# Mutating a nanobody against a Herbiconiux DivIVA domain-containing protein

The target is a DivIVA domain-containing protein from Herbiconiux.

Target sequence: MKSQDVQEKTFVGTKWREGYEIDQVDSLLARVQQTLVAYEEGRAASGGIVTADEVVRSRFDQTKFRAGYDQDQVDDFLDEVAVALREREAR

Starting nanobody, numbered sequentially: QVQLQESGGGLVQAGGSLRLSCVASGRTKSRPAMVWFRQAPGKERKFVAAIVRSFISYAESVKGRFTISRDNAKNTVHLQMNSLKPEDTAVYYCHSFRFGRRYDYWGKGTQVTVSS

Co-folded model of the target and the binder:
């Protein structure tokens, strides 16, 4: 997984079923992208670095009857993110 | 809950092969992330390989020698280890998780010893 994969990732929107708060998901993924950029550039961790454990422990407010992200798609992607971060951390 | 059980470890000469298995039992989730780690005595635990749906990743030190695969029908992940080196000597741990499901489990490990 590269930082560009995170930047380009899109999710199906929700409104009439339970979803995740868009801004909360986007905020976490911005930190993930910054972390992956740092690894790709060979830098020690700099501000905004997130760990695999922090990703796995993250929780998002749920939405209903307003815009949100599809929960299964976000969950599936965060599984991949967590593996990518664990791989970088345990090199 | 879920129990992960590794098997297939043992003593092998350098250049040999082993096949590790990790069997998940109990209330498993559909297609969780599956990761192999290894820990040599006195060393930090190191990433070896992972499979997440169709995404597969390997540590640089094992690329071309190790192959991860999954048998979803048996809730089993395998690690085929070829061209083994003394440096591969470690306890190999299976780790399984699924985001948002409170699903995060570790096996107890299986010892792999590669003699020169």
């Amino acid at each position: 997984m590269k930082s560009q994969d995170v930047q380009e990732k899109t999710f199906v929107g929700t409104k009439w079923r339970e979803g995740y708060e868009i801004d909360q998901v986007d905020s976490l993924l911005a930190r993930v992208q910054q972390t992956l950029v740092a690894y790709e550039e060979g830098r020690a961790a700099s501000g905004g670095i997130v760990t695999a454990d922090e990703v796995v422990r993250s929780r998002f407010d749920q939405t209903k009857f307003r815009a949100g992200y599809d929960q299964d798609q976000v969950d599936d992607f965060l599984d991949e993110v967590a593996v990518a971060l664990r791989e970088r951390e345990a090199r | 809950q879920v129990q992960l059980q590794e098997s297939g470890g043992g003593l092998v000469q350098a250049g040999g092969s082993l096949r590790l298995s990790c069997v998940a039992s109990g209330r498993t989730k559909s297609r969780p992330a599956m990761v192999w780690f290894r820990q040599a005595p006195g060393k930090e635990r190191k990433f070896v390989a992972a499979i997440v749906r169709s995404f597969i990743s390997y540590a640089e030190s094992v690329k071309g020698r190790f192959t991860i695969s999954r048998d979803n029908a048996k809730n089993t992940v395998h690690l085929q280890m070829n061209s083994l080196k003394p440096e591969d000597t470690a306890v190999y741990y299976c780790h399984s998780f699924r985001f948002g499901r409170r699903y995060d489990y570790w096996g107890k490990g299986t010892q792999v010893t590669v003699s020169s």

Every structure and binding effect here comes from a model's assessment of the predicted interface, and none is measured.

## 1. Val35 to Trp, Phe99 to Met

In the nanobody's CDR1, Val35 grazes target Val83. Phe99, in CDR3, nestles among target Val55, Val56, Ser58, Phe60, Asp75 and Leu78, and its backbone hydrogen-bonds to Asp79.

The pair is predicted to destabilize the complex, and no reliable binding mode emerges. Trp may crowd its surroundings, or flexible Met may replace the ring poorly. The starting design remains the parent.

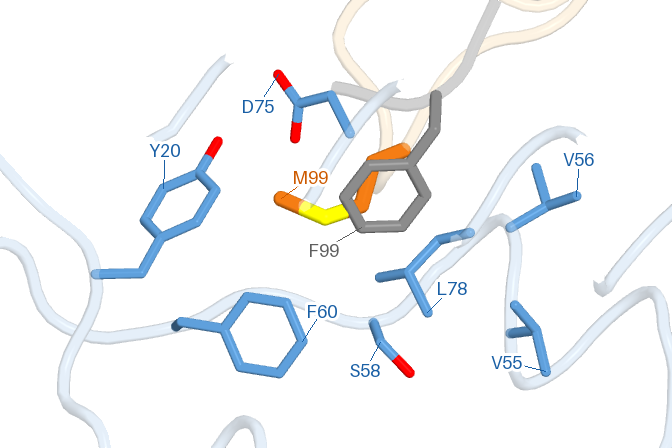
Phe99 to Met near target Val56, Phe60 and Leu78, with the old side chain gray, the new one orange and target residues blue. Only one of the repeated predictions is pictured each time, with dashes for its possible hydrogen bonds; the text goes by what most predictions agree on, which may be fewer bonds.

## 2. Arg53 to Asn, Phe99 to Leu

Arg53, in CDR2, forms salt bridges with target Asp76 and Asp79, and also packs against Asp76 and hydrogen-bonds to its backbone. Phe99 occupies the pocket beside target Leu78.

Predicted affinity is lower, with the placement uncertain. Asn is short and neutral, and Leu lacks a flat ring, so either could be responsible.

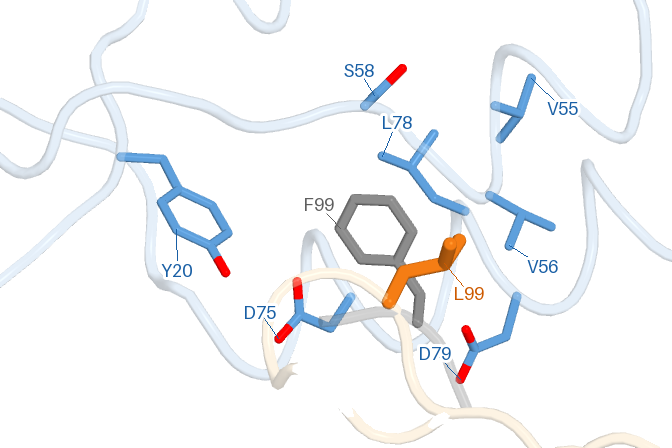
Phe99 to Leu among target Val55, Val56, Leu78 and Asp79.

## 3. Gly100 to Leu, Asp104 to Asn

Both CDR3 residues make only glancing contact, Gly100 with target Asp75 and Asp104 with target Val56.

This mutant is inferior by the score and has no dependable docking. Such light contacts explain little, though Gly may permit a loop shape that Leu disfavors.

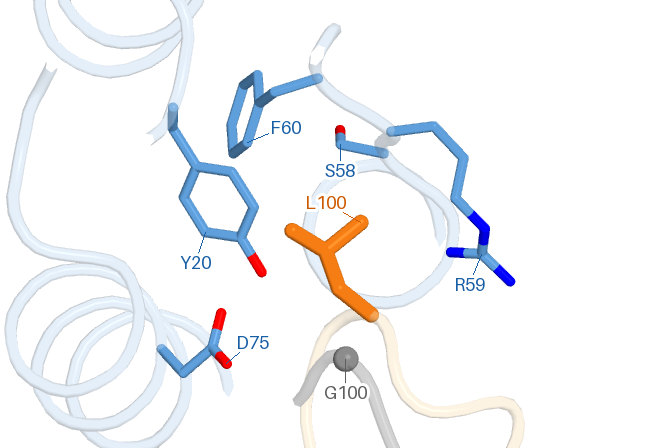
Gly100 to Leu near target Arg59, Phe60 and Asp75.

## 4. Phe97 to Asn, Arg102 to Tyr

In CDR3, Phe97 lies against target Asp79, Ala82 and Val83, while Arg102 brushes target Arg59.

The mutations are predicted to destabilize the complex, leaving its geometry unresolved. One removes a hydrophobic ring and the other adds a ring at the edge, and their effects cannot be separated.

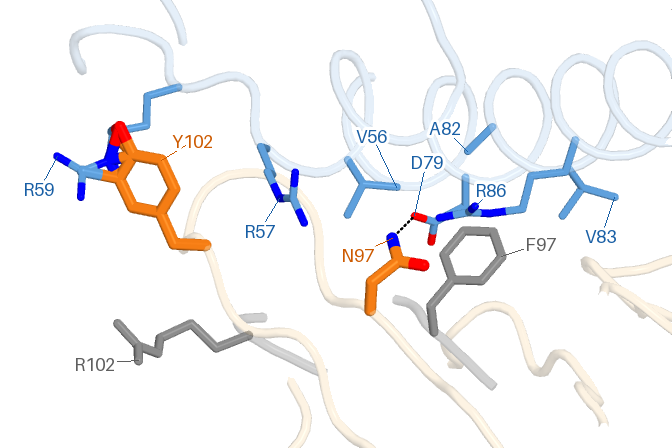
Phe97 to Asn and Arg102 to Tyr, with target Arg59, Asp79, Ala82 and Val83.

## 5. Phe97 to Leu, Arg102 to Gly

The same sites change: Phe97 on the target helix around Ala82, and Arg102 just reaching target Arg59.

Predicted affinity drops, again without a credible arrangement. Keeping position 97 hydrophobic is not enough in this pairing, although Gly102 could also loosen the loop.

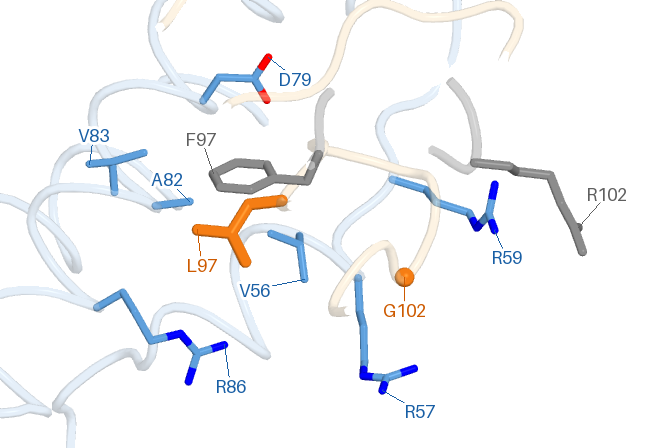
Phe97 to Leu and Arg102 to Gly, with target Arg59, Ala82 and Val83.

## 6. Val52 to Ile, Arg101 to Gln

Val52, in CDR2, packs against target Asp79, Glu80 and Val83. Arg101, in CDR3, forms salt bridges with target Asp72 and Asp75.

By the score the mutant is inferior, and it cannot be placed with confidence. Gln gives up a charge suited to this acidic patch, while Ile's extra carbon may crowd the helix.

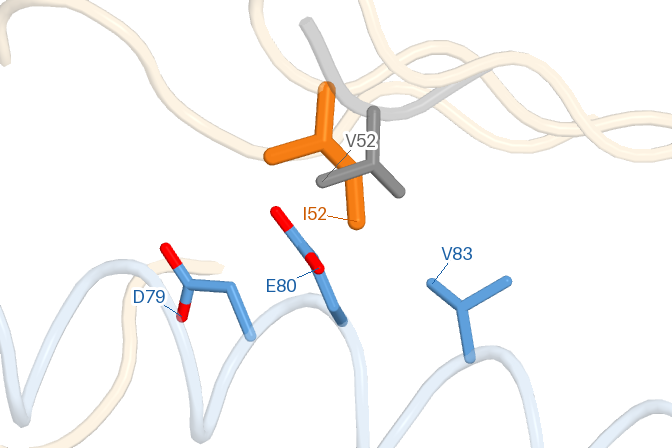
Val52 to Ile against target Asp79, Glu80 and Val83.

## 7. Arg53 to Tyr

Only Arg53 changes, the partner of target Asp76 and Asp79.

Predicted affinity is lower, and no convincing complex forms. Tyr cannot make salt bridges, but its broad, rigid ring may also fit badly here, so charge need not be the cause.

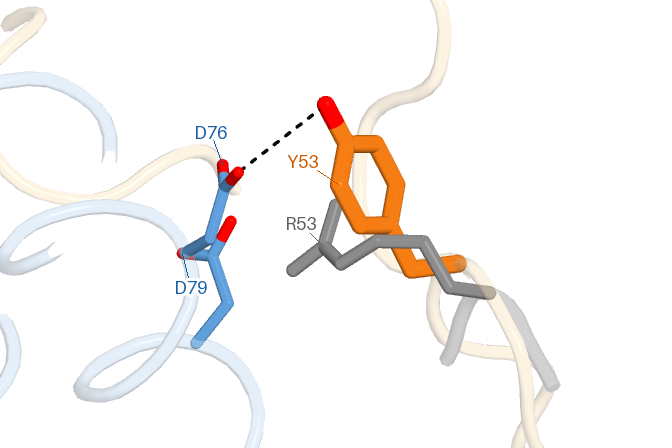
Arg53 to Tyr beside target Asp76 and Asp79.

## 8. Ala50 to Phe

Ala50, in CDR2, sets its methyl group against target Val83.

This single mutation is predicted to destabilize the complex, with no trustworthy orientation. A site where a methyl already reaches the helix probably has no room for a phenyl ring.

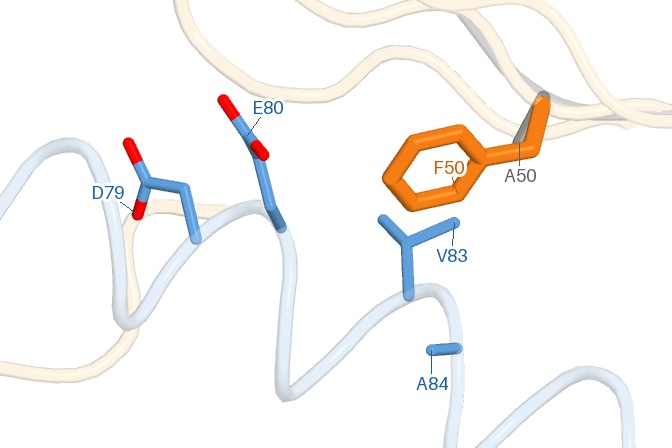
Ala50 to Phe overlaid on the parent's pose, near target Glu80, Val83 and Ala84.

## 9. Ser57 to Tyr, Phe97 to Leu

Ser57, in CDR2, lightly meets target Glu87, and Phe97 rests on target Asp79, Ala82 and Val83.

The mutant comes out inferior by the score, its docking in doubt. Leu97 has now appeared in two unfavorable pairs, which casts suspicion on it, but Tyr57 could simply be too bulky.

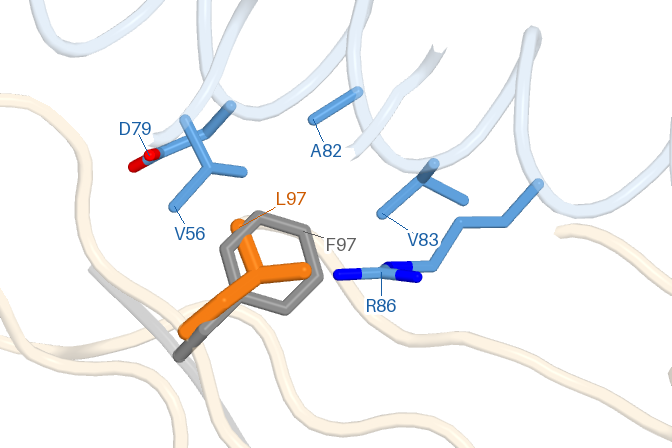
Phe97 to Leu near target Asp79, Ala82 and Val83.

## 10. Phe97 to Ile, Phe99 to Gly

Both CDR3 rings are replaced, Phe97 beside target Ala82 and Phe99 in the pocket lined by target Val56, Phe60 and Leu78.

Predicted affinity falls, and the model settles on no clear binding mode. Gly would leave the pocket empty, a plausible cause, though Ile97 may contribute. The starting design is still the parent.

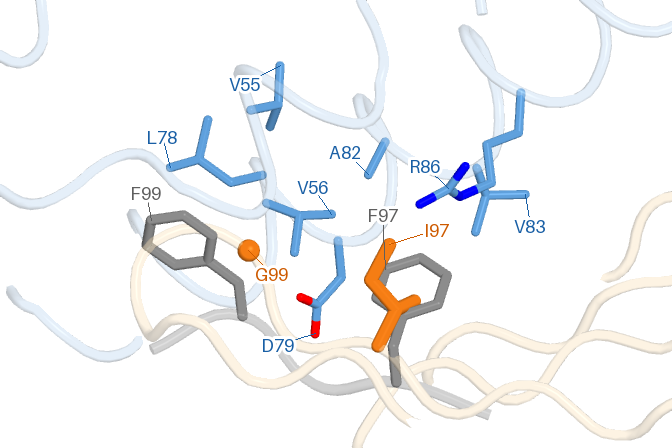
Phe99 to Gly and Phe97 to Ile, with target Val56, Leu78, Ala82 and Val83.

## 11. Phe99 to His

The Phe99 ring touches both the target's hydrophobic Val55, Val56, Phe60 and Leu78 and its polar Ser58 and Asp75.

The mutation is predicted to stabilize the complex greatly. His99 still packs against Val56, Phe60, Asp75 and Leu78 and keeps the backbone bond to Asp79. It adds hydrogen bonds to the side chains of Ser58 and Asp75 and the backbones of Val55 and Ser58. The pocket is partly polar, and imidazole likely suits it by keeping a flat ring while satisfying groups that Phe cannot. This mutant becomes the parent.

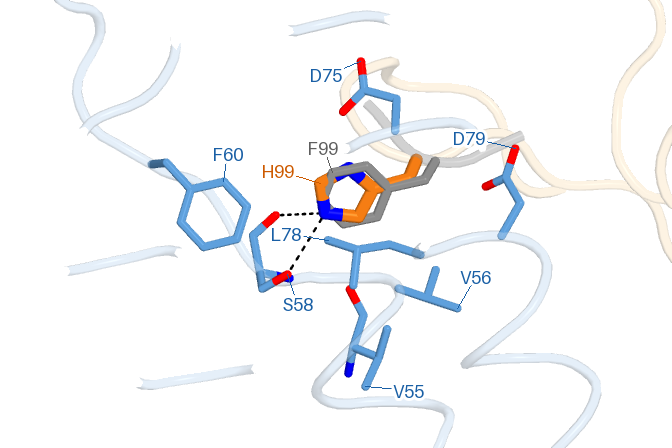
Phe99 to His among target Val55, Val56, Ser58, Phe60, Asp75 and Leu78.

## 12. Ala50 to Ser, Arg53 to Ile

Ala50 contacts target Val83. In this parent, Arg53 packs against target Asp76, forms a salt bridge with it and hydrogen-bonds to its backbone.

Predicted affinity is essentially unchanged. Ser50 only skims Val83, and Ile53 keeps the packing without the polar bonds. Binder Phe47 and Phe55 lose contact with Val83, while framework Phe37, Lys46 and Phe47 gain contacts at target Ala90 and Arg91, perhaps compensating. Arg53's charge thus looks dispensable in this setting, and Tyr's earlier trouble may have been shape. Neither mutation is kept.

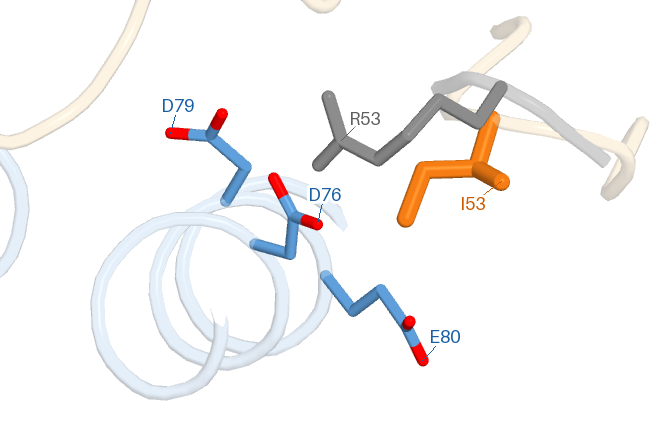
Arg53 to Ile near target Asp76, Asp79 and Glu80.

## 13. Ser57 to Leu, Arg102 to Glu

Ser57 sits at the fringe of target Val83 and Glu87, and Arg102 has no consistent partner in this parent.

The mutant is superior by the score. Leu57 packs on both Val83 and Glu87, and Glu102 lightly touches target Arg59, although His99 loses its bond to the Val55 backbone. Leu probably covers more nonpolar surface, and Glu should suit Arg59 better than another positive charge does. Either may drive the gain, and both go forward.

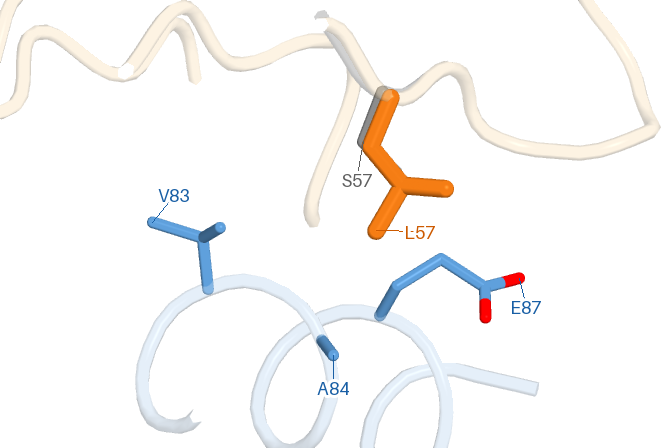
Ser57 to Leu beside target Val83, Ala84 and Glu87.

## 14. Arg101 to Pro

Arg101 now uses its backbone to hydrogen-bond to target Arg59.

The change is predicted to destabilize the complex. Pro101 hardly reaches Arg59, and new bonds from binder Gly100 to Arg59 and from Lys46 to target Ala90 apparently do not compensate. Pro lacks a backbone NH, restricts the loop and removes a positive charge near target Asp72 and Asp75, any of which could matter. Arg101 stays.

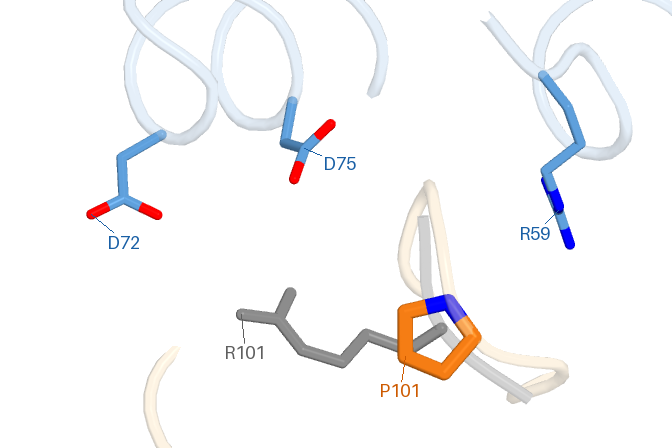
Arg101 to Pro near target Arg59, Asp72 and Asp75.

## 15. Lys29 to Glu, Phe97 to Ser

Lys29, in CDR1, has no lasting target contact. Phe97 packs against target Val56, Asp79, Ala82 and Val83.

Predicted affinity is higher. Glu29 remains off the interface, and Ser97 only brushes Val56 and Asp79. Meanwhile, framework Lys46 packs on target Arg91 and bonds to its backbone, and Phe47 gains a backbone hydrogen bond with target Ala90. A smaller residue at 97 may let the nanobody settle differently, but the contacts do not clearly explain the gain, and neither mutation is tested alone. Both enter the parent.

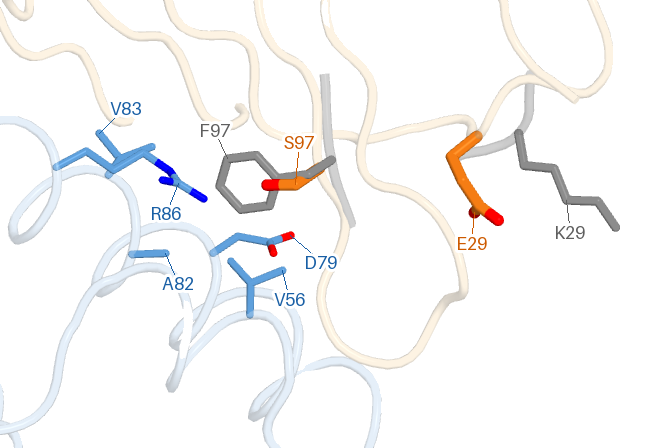
Phe97 to Ser and Lys29 to Glu, with target Val56, Asp79, Ala82 and Val83.

## 16. Phe55 to Leu, His99 to Leu

Phe55, in CDR2, leans on target Glu80. His99 fills its pocket, hydrogen-bonding to target Ser58, Asp75 and Asp79.

This mutant is far inferior by the score, with no reliable placement. Leu99 cannot make the side-chain hydrogen bonds of His, the likeliest explanation, although losing the Phe55 ring may add to the cost. The parent is retained.

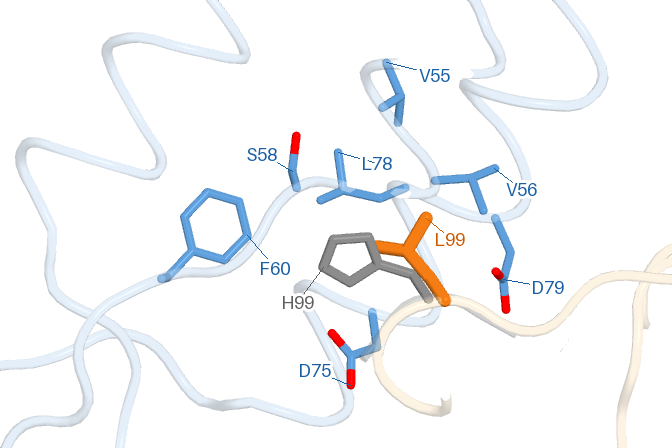
His99 to Leu among target Val56, Ser58, Phe60, Asp75 and Leu78.

## What this target wants from a binder

The best design is mutant 15, carrying Glu29, Leu57, Ser97, His99 and Glu102. Its modelled interface is confident, and it is far superior to the start by the score.

Final sequence: QVQLQESGGGLVQAGGSLRLSCVASGRTESRPAMVWFRQAPGKERKFVAAIVRSFILYAESVKGRFTISRDNAKNTVHLQMNSLKPEDTAVYYCHSSRHGREYDYWGKGTQVTVSS

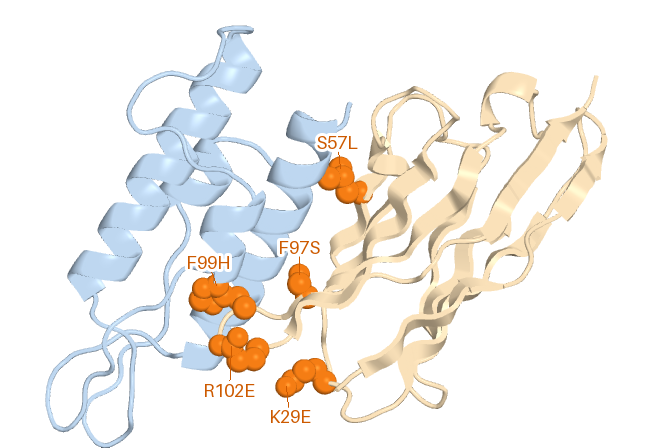
The final complex, with the target pale blue, the binder pale orange and side chains that differ from the start as orange spheres.

Above all, the predictions favor His at binder position 99, a ring that packs against target Val56, Phe60 and Leu78 while hydrogen-bonding to Ser58 and Asp75. Every mutant with Met, Leu or Gly there fares worse, though each has a second mutation.

Around target Val83, they favor nonpolar contacts from Phe47, a small residue at 50, Val52 and Leu57. Position 97 need not be aromatic, as Ser serves in the best design. The framework holds the target's far end, with Phe37 on Arg86, Phe47 reaching Ala90 and Lys46 on Arg91.

Charges in the final model are complementary. Binder Arg31, Arg53, Arg98 and Arg101 meet the acidic stretch of target Asp75, Asp76 and Asp79, while Glu102 forms a salt bridge with target Arg59. The clearest things to avoid, each predicted to weaken binding on its own, are Phe at 50, Tyr at 53 and Pro at 101.